# Fitting a helical minibinder to a type I restriction-modification specificity protein

A helical surface rich in glutamine and charged residues is awkward to grip. Its few aliphatic side chains sit among long, flexible polar ones that are comfortable in water, so a binder has to cover the greasy parts without stranding the polar tips. That was the problem at this site on a type I restriction modification DNA specificity domain-containing protein from Oscillospiraceae.

Target sequence: MKLTKLAAVKTGLVLSRKEAKTTDKSWEYRQLNLKAVNDDGTINTDETIPFYASEELSPNYLTQVGDIVVKTSEPYTAAYITEEYTGLVIPSHFVVVRVDITKALPQYIAWYLNKDRIKKAFRMSCTGMLKQIKPTMVGETEIKLPSLERQRQVVELYNISRQEIVLLERQIRQKEAYYKALINKVNRM

Starting binder, 67 residues: SRLARILRRHLAAQKRTTRQITRQFEAYLRRAKGNPEVEELRAAHDEFLELAERQQGRLERFIRRLE

A model of the two together, with the target as the first chain:
């Protein structure tokens, strides 16, 4: 079934339309800039930047728990919004996917949108030199939706796999520290 | 199931690799006891061990539900 049967799909805020002229008469937010969304779908809040709005923004322009934000440019990363990442202004460099939780698990949909096959389809659908995707391209994605139980199993194993990847990255750092010490020892023989 | 057997072999391999690297690093930490830089590395290593045990336990429980 098409993603639009499971979710509302729209573009983020064109920031210039709501930007304040001065910070003295503004509403302060932080924006989810592209740098804040890592290629692995994690979010680095230290990379967010301020945004001073000319008015109080509708909650629809802000990240909410369960949102999926999809980068409009390569690698088209889909990031799943957890409670700790709420309240960020979503710029128009993202497509926002708000899943109907009675129909599908949002985290399953985020995982599905990050599949290599889906990203390849986005790349092949782009005709411009900038290779940017639009909400309609995201919304037309065909989802073969399994039972909720299978969706939970997929998400669970995915999360377990990501935890192992983090552990492997820590092991790389440990091995680097170990060899650094050994090499220094050789140097001072 | 087949998937359960594949995942169990993977878990066993993961545990072996983790133990091998951990033993080498722990020996280094013991020899360098008292060095302030080493104490920071020890704290990070302790956190690594806790996270590794937790992740491996989650995978073990997932596998059991498939068996």
């Amino acid at each position: 079934m098409k993603l639009t049967k499971l979710a509302a799909v729209k573009t983020g805020l064109v920031l210039s339309r709501k930007e304040a002229k001065t910070t003295d008469k503004s509403w302060e937010y932080r924006q989810l800039n592209l740098k804040a969304v890592n290629d692995d779908g994690t979010i680095n809040t230290d990379e967010t930047i301020p945004f001073y709005a000319s008015e109080e923004l509708s909650p629809n322009y802000l990240t909410q728990v369960g949102d999926i934000v999809v980068k409009t440019s390569e690698p088209y990363t889909a990031a799943y919004i957890t409670e700790e990442y709420t309240g960020l202004v979503i710029p128009s460099h993202f497509v926002v996917v708000r899943v109907d939780i009675t129909k599908a698990l949002p985290q399953y949909i985020a995982w599905y949108l990050n599949k290599d096959r889906i990203k390849k389809a986005f790349r092949m659908s782009c005709t411009g030199m900038l290779k940017q995707i639009k909400p309609t391209m995201v919304g037309e994605t065909e989802i073969k939706l399994p039972s909720l139980e299978r969706q939970r199993q997929v998400v669970e194993l995915y999360n377990i796999s990501r935890q192992e990847i983090v552990l492997l990255e820590r092991q790389i750092r440990q091995k680097e520290a170990y060899y650094k010490a050994l090499i220094n020892k050789v140097n001072r023989m | 199931s087949r998937l359960a057997r594949i995942l169990r072999r993977h878990l066993a391999a993961q545990k072996r690799t983790t133990r091998q690297i951990t033993r080498q690093f722990e020996a280094y930490l013991r020899r360098a006891k008292g060095n302030p830089e080493v104490e920071e590395l020890r704290a990070a290593h302790d956190e690594f061990l806790e996270l590794a045990e937790r992740q491996q336990g989650r995978l073990e429980r997932f596998i059991r539900r498939l068996e």

All structures and changes in binding described here were computed, and none was measured.

The site ran along a helical stretch of the target from Q153 to about A181. In the starting model, the binder's second helix laid F48, A52, Q55, R58, L59 and F62 against the region around target I160 and L167, while its E47 and R65 formed salt bridges with target R170 and E156. The first helix reached target E164 with H10 and Q14, and covered the stretch from Q171 onward with I21, F25 and Y28.

In each round, a script made one or two replacements in the incumbent, the best design up to that point. Replaced positions always belong to the binder.

## The outer surface and the second helix

Round 1 replaced L with A at position 29, and predicted affinity was essentially unchanged. Neither side chain at this first-helix position kept a steady contact with the target. Elsewhere, binder Q14 and Q24 picked up hydrogen bonds while F25 and F48 lost some packing, with no net benefit. The starting design remained the incumbent.

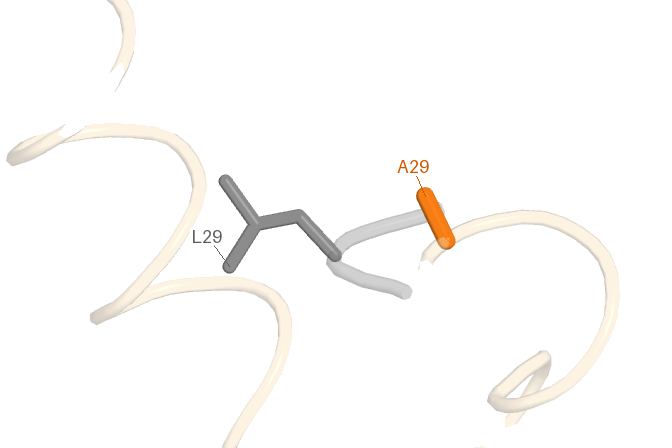
L to A at position 29, with no target residue near enough to draw; close-ups show the old side chain in gray, the new one in orange and target residues in blue. Here and below, any dashes link polar atoms that lie close in one sampled model; only those that persist from model to model count as bonds in the text.

Round 2 combined T to I at position 17 with F to H at position 48, and the calculation disfavored the pair. The model could not place this binder with confidence, so there were no new contacts to interpret. Beforehand, T17 had no steady partner, whereas F48 lay against target L167, R170, Q171 and Q174. A smaller, more polar ring may have covered that patch poorly, although the change at 17 could also have contributed.

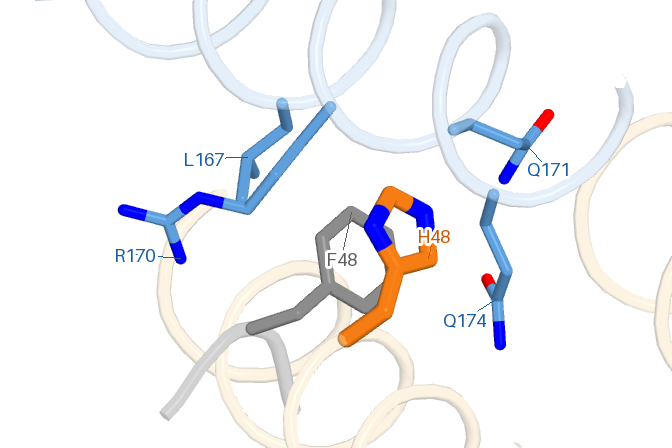
F to H at position 48, with target L167, R170, Q171 and Q174.

In round 3, L to Q at position 51 and F to V at position 62 made the binder less likely to bind, by the model. Again no reliable bound arrangement emerged. L51 had only grazed target L167 and R170, but F62 had spanned Q153, E156, L157 and I160. Valine is too short to cover the same area, which makes it a plausible but unproven cause.

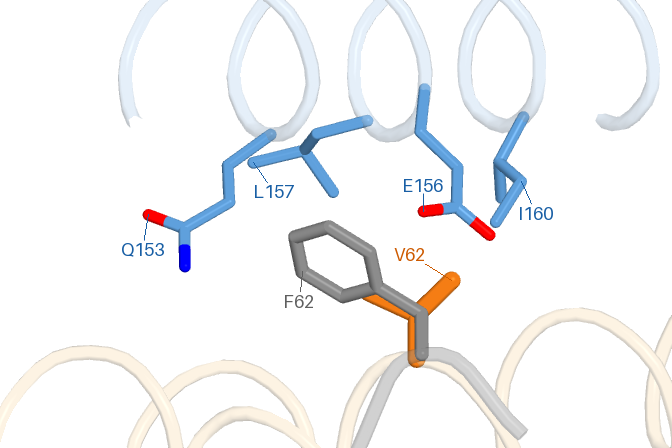
F to V at position 62, with target Q153, E156, L157 and I160.

Predicted affinity was also lower in round 4, with Q to E at position 24 and L to R at position 59, and the binder's placement was uncertain. Q24 had been at the fringe of target Y178, while L59 rested on I160. Putting a charge against that isoleucine could be costly, though the two replacements were not separated. None of these three pairs was kept.

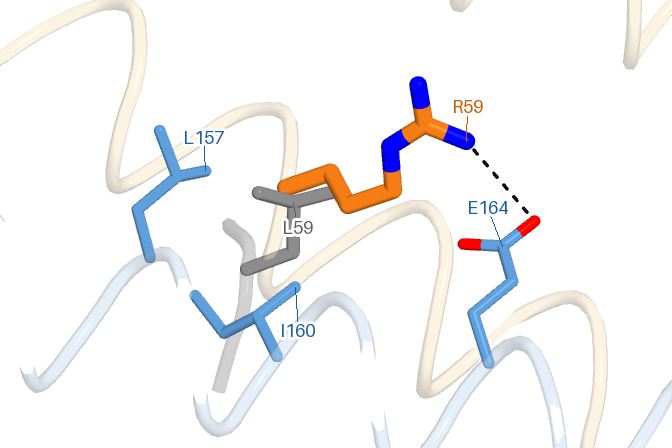
L to R at position 59, with target L157, I160 and E164.

## The Q171 patch and the run from R170 to Q153

Round 5 brought T to N at position 17 and I to F at position 21, a combination favored by the calculation. Where threonine had made no steady contact, N17 hydrogen-bonded to target Q171. F21 kept the isoleucine's contacts with Q171 and K175 and extended to Q174. Binder L51 also settled onto target R170, while F48 drew away from Q171.

Glutamine and lysine have methylene stems beneath their polar ends, and a flat ring can lie on those stems while leaving the ends exposed. That may explain the gain, as may the new hydrogen bond. Both replacements passed into the new incumbent.

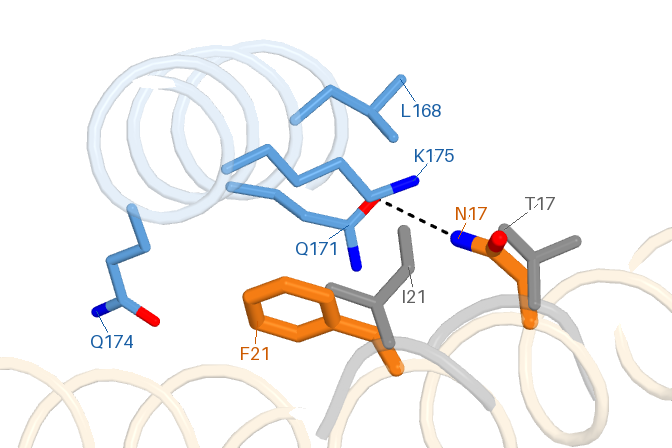
I to F at position 21 and T to N at position 17, with target L168, Q171, Q174 and K175.

For round 6, with L to I at position 51 and Q to H at position 55, the model judged binding less likely. I51 added target L167 to the leucine's contact with R170. H55 kept the glutamine's hydrogen bond to the backbone of target I160 and its packing against Q163, E164 and L167, and it packed on I160 as well. These contacts did not explain the decline, and the pair was dropped.

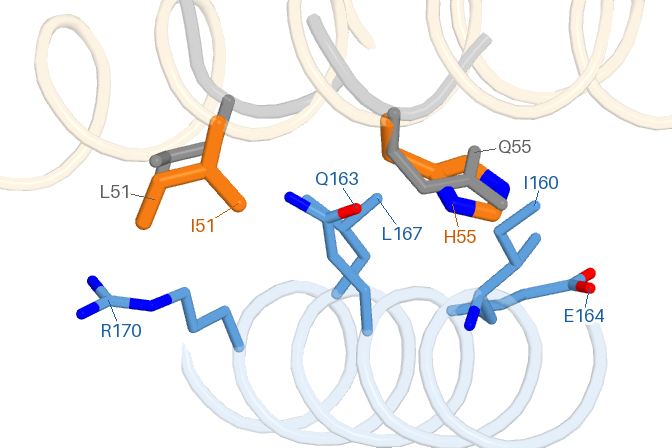
Q to H at position 55 and L to I at position 51, with target I160, Q163, E164, L167 and R170.

Round 7 paired F to L at position 62 with L to R at position 66, and predicted affinity was much lower. L62 still touched target E156, L157 and I160 but no longer reached Q153. R66 hydrogen-bonded to Q153, which the old leucine had merely brushed. At the far end, binder F25 and Y28 lost packing on target Q174 and A181. Together with round 3, this suggested that the broad ring at 62 mattered, though it was never replaced alone.

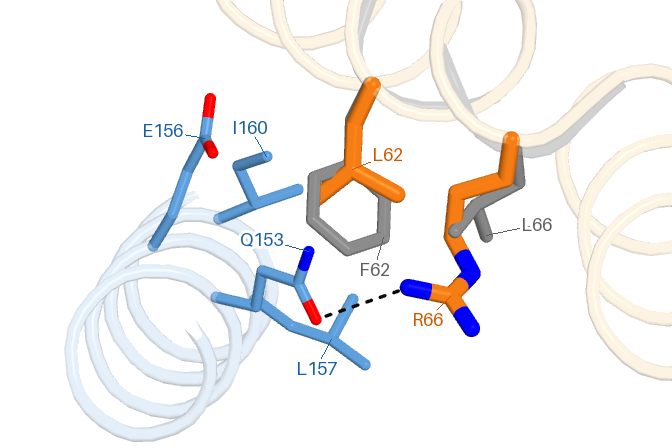
F to L at position 62 and L to R at position 66, with target Q153, E156, L157 and I160.

F to Y at position 48, in round 8, was neither favored nor disfavored by the calculation. In this incumbent the phenylalanine packed on target L167. Tyrosine also reached R170 and Q171 and hydrogen-bonded to Q171, but binder L51 lost its hold on R170. A new hydrogen bond often just replaces one to water, which may be why nothing was gained. F48 stayed.

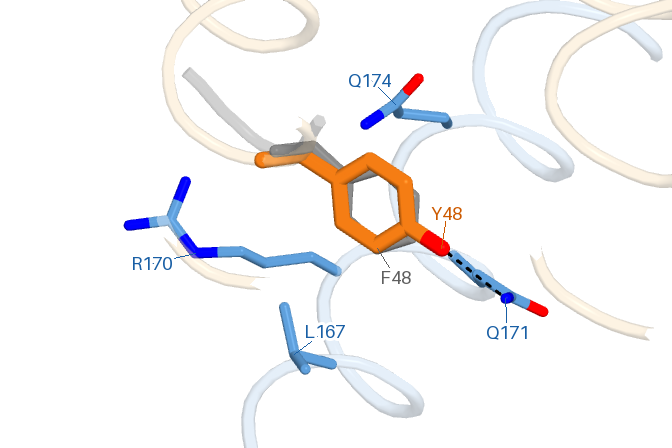
F to Y at position 48, with target L167, R170, Q171 and Q174.

## Around E164 and along the middle of the interface

The calculation strongly disfavored round 9, Q to Y at position 14. Both side chains packed against target E164, so the direct contact offered little explanation. Nearby, binder L51 shifted from target R170 to L167, A52 lost L167, and H10 and F48 gained packing. The ring may have disturbed how the helices sat together on the target, and Q14 was retained.

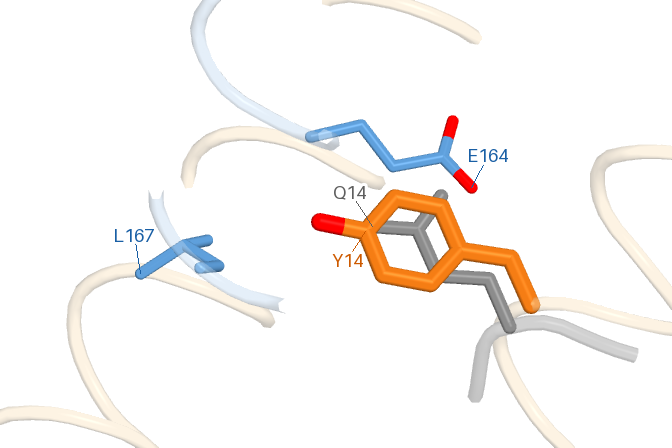
Q to Y at position 14, with target E164 and L167.

Round 10 introduced H to M at position 45 and Q to W at position 55, and predicted affinity was higher. Position 45 only skimmed target Q174, before and after. W55 preserved the hydrogen bond to the backbone of target I160 and packed across I160, Q163, E164 and L167. Binder F25 gained target K175 and F48 regained Q171, while Q14 eased off E164.

A large ring bridging the aliphatic I160 and L167 is the more obvious explanation, although M45 cannot be excluded. Histidine had touched the same residues in round 6, so ring size or the accompanying replacements may have made the difference. This design became the incumbent.

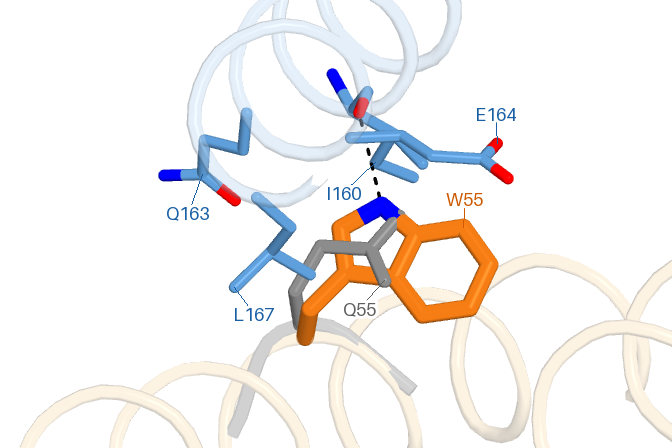
Q to W at position 55, with target I160, Q163, E164 and L167.

In round 11, F to Y at position 48 and R to Q at position 58 left the binder about as likely to bind, by the model. Y48 matched the phenylalanine's packing on target L167, R170 and Q171 and again hydrogen-bonded to Q171. R58 had offered a salt bridge to E156, a hydrogen bond to Q163 and packing on I160 and Q163, whereas Q58 hardly reached I160. Either the arginine's contacts were worth less than they appeared, or the tyrosine compensated. The incumbent stood.

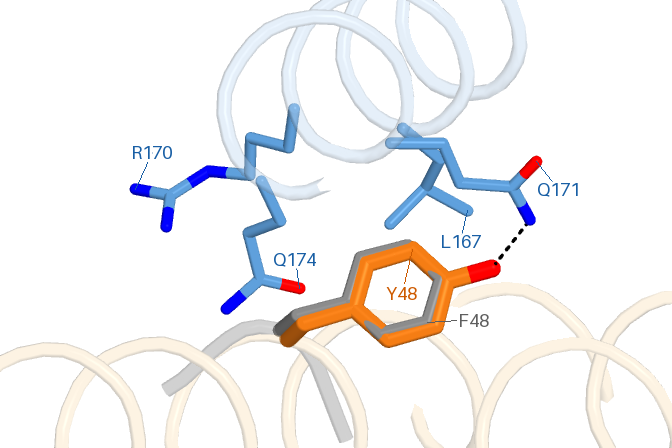
F to Y at position 48, with target L167, R170, Q171 and Q174.

Round 12, F to K at position 21 with L to I at position 59, gave a far lower predicted affinity. The ring's packing on target Q171, Q174 and K175 disappeared, and K21 put a positive charge beside K175. Binder F25 lost K175 too. Since I59 still rested on target I160 as leucine had, lost packing and charge repulsion at 21 were the likelier causes.

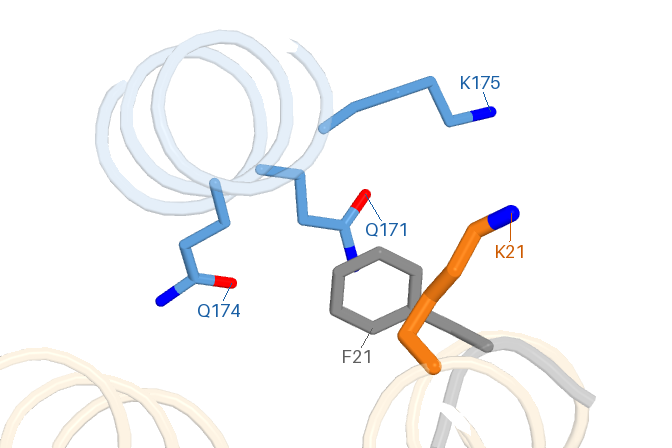
F to K at position 21, with target Q171, Q174 and K175.

Round 13 changed W to Y at position 55, and the model rated the binder more likely to bind. Tyrosine covered the same target residues, I160, Q163, E164 and L167, but hydrogen-bonded to E164 in place of the I160 backbone. A phenolic hydroxyl is a good donor to a carboxylate, so Y55 seemed to suit both the greasy and the acidic parts of this patch. As a lone replacement it could be credited with the gain, and it entered the incumbent.

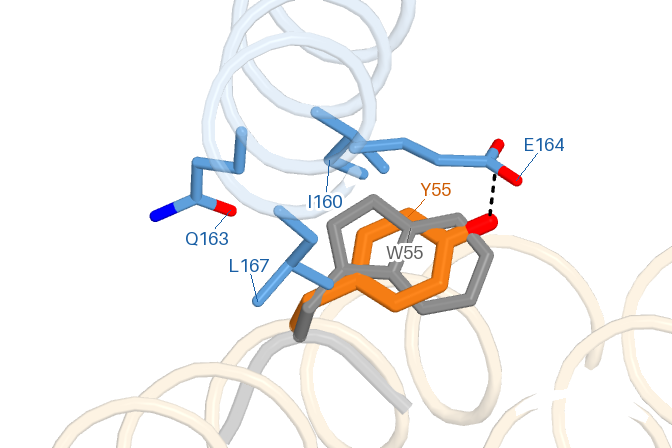
W to Y at position 55, with target I160, Q163, E164 and L167.

## The flanks of the interface and the loop

Q to M at position 14 and R to V at position 31, tried in round 14, were heavily disfavored by the calculation. Q14 by then only brushed target E164 and L167, and M14 packed on E164. Position 31 had no steady contact either way. Binder N17, Y28 and A44 gained contacts, so a loss of interface did not account for the result. As in round 9, a less polar residue at 14 accompanied a large decline, though valine's modest helix propensity at 31 may also have mattered.

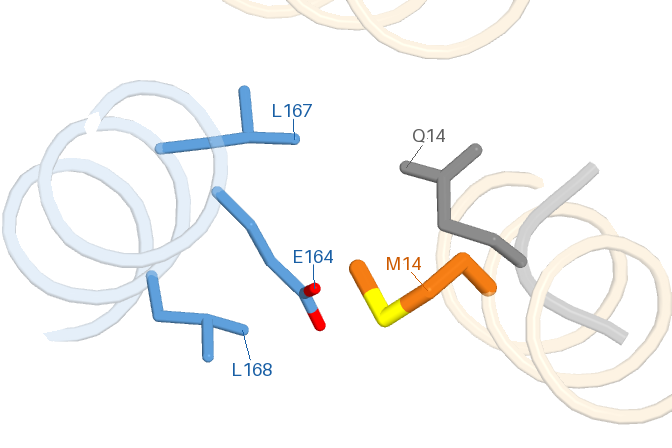
Q to M at position 14, with target E164, L167 and L168.

Predicted affinity came out lower in round 15, after E to D at position 37 and L to Q at position 51. Neither acid at 37 engaged the target. L51 had packed on target R170, while Q51 made only glancing contact with it and L167. A hydrogen bond from binder N17 to target Q171 did not rescue the design. Weaker cover of the arginine's stem may have contributed, as may aspartate's poorer fit in a helix.

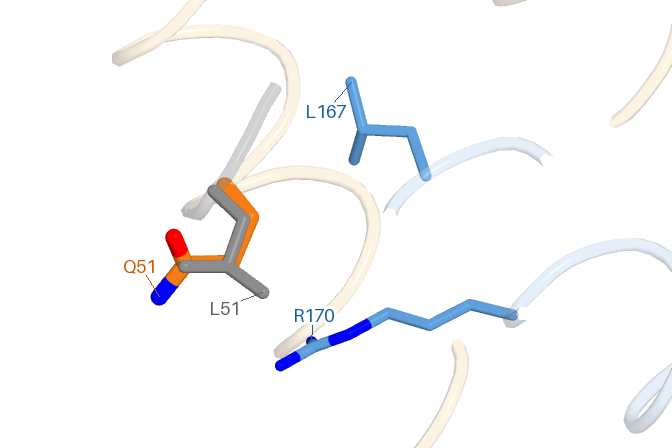
L to Q at position 51, with target L167 and R170.

Round 16 joined L to Q at position 51 with R to F at position 58, and by the model this binder was less likely to bind. This time Q51 both packed on target R170 and hydrogen-bonded to it. F58 kept the packing on I160 and Q163 but lacked the arginine's hydrogen bond to Q163. Every design that replaced L51 had fared worse, even with contact to R170 intact, but each carried a second replacement that could have been responsible.

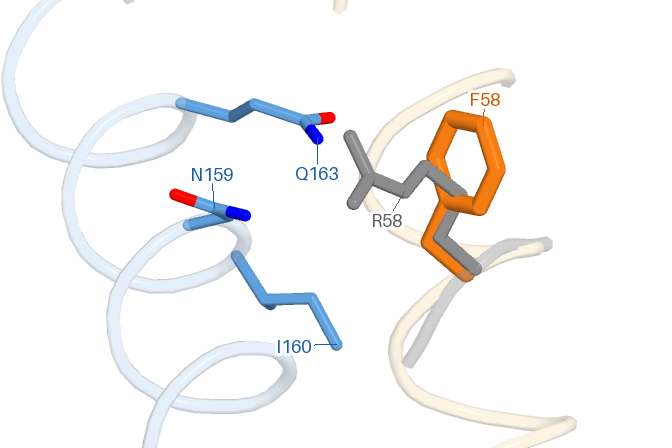
R to F at position 58, with target N159, I160 and Q163.

With N to S at position 35, round 17 produced no appreciable change in predicted affinity. This residue lay in the loop between the binder's helices, and neither side chain made steady contact with the target. N35 stayed.

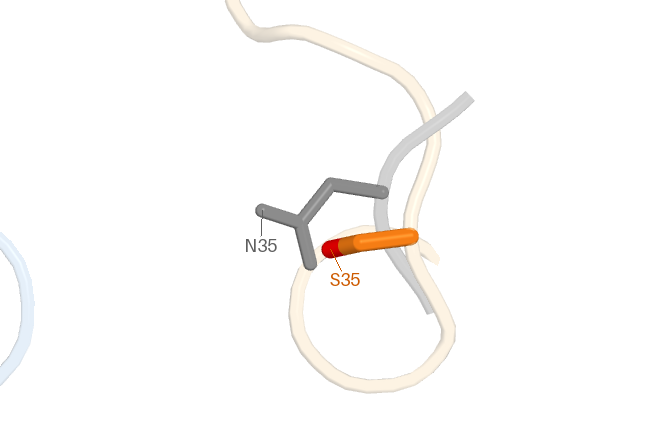
N to S at position 35, with no target residue near enough to draw.

## The whole interface

The best design was the incumbent from round 13. It differed from the start by T to N at position 17, I to F at position 21, H to M at position 45 and Q to Y at position 55. Its predicted affinity was much higher, and its interface was modelled with confidence.

Final binder: SRLARILRRHLAAQKRNTRQFTRQFEAYLRRAKGNPEVEELRAAMDEFLELAERYQGRLERFIRRLE

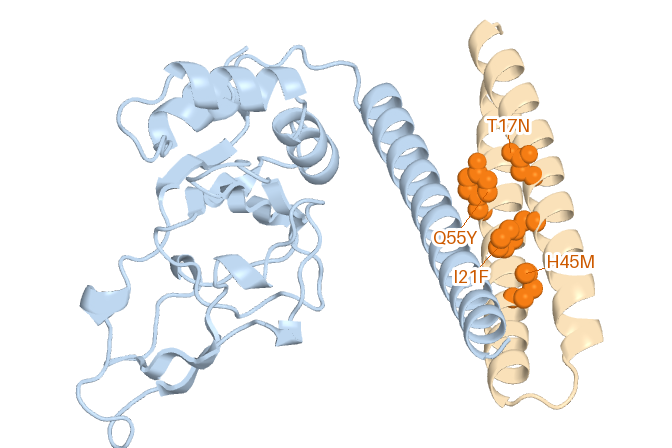
The final complex, with the target in pale blue, the binder in pale orange and side chains that differ from the start as orange spheres.

The predictions favored a line of aromatic side chains along this target helix. The clearest case was binder Y55, covering target I160 through L167 while hydrogen-bonding to E164. With less direct evidence, they favored F21 over target Q171, Q174 and K175, and F62 over Q153 through I160. Position 48, against L167 and Q171, accepted F or Y equally. Binder F25 and Y28 continued the line to target Y178, though neither was varied.

Between the rings, the best design kept L51 on target R170, A52 on L167 and L59 on I160. Polar partners lined the edges, with binder E47 at target R170, R65 at E156, H10 at E164 and R58 at Q163. Of these, only R58 was tested, and it appeared replaceable by glutamine alongside Y48. The N17 hydrogen bond came and went and was absent from the final model, while positions 29 and 35 tolerated the smaller residues tried.

The calculation argued against tyrosine at 14 and, in paired replacements, against methionine there, lysine at 21 beside target K175, arginine at 59, histidine at 48 or 55, smaller side chains at 62 and departures from leucine at 51. Extra contacts alone were a poor guide. What the predictions favored was broad cover of the target's aliphatic residues and side-chain stems, with polar groups placed where they met a complementary partner.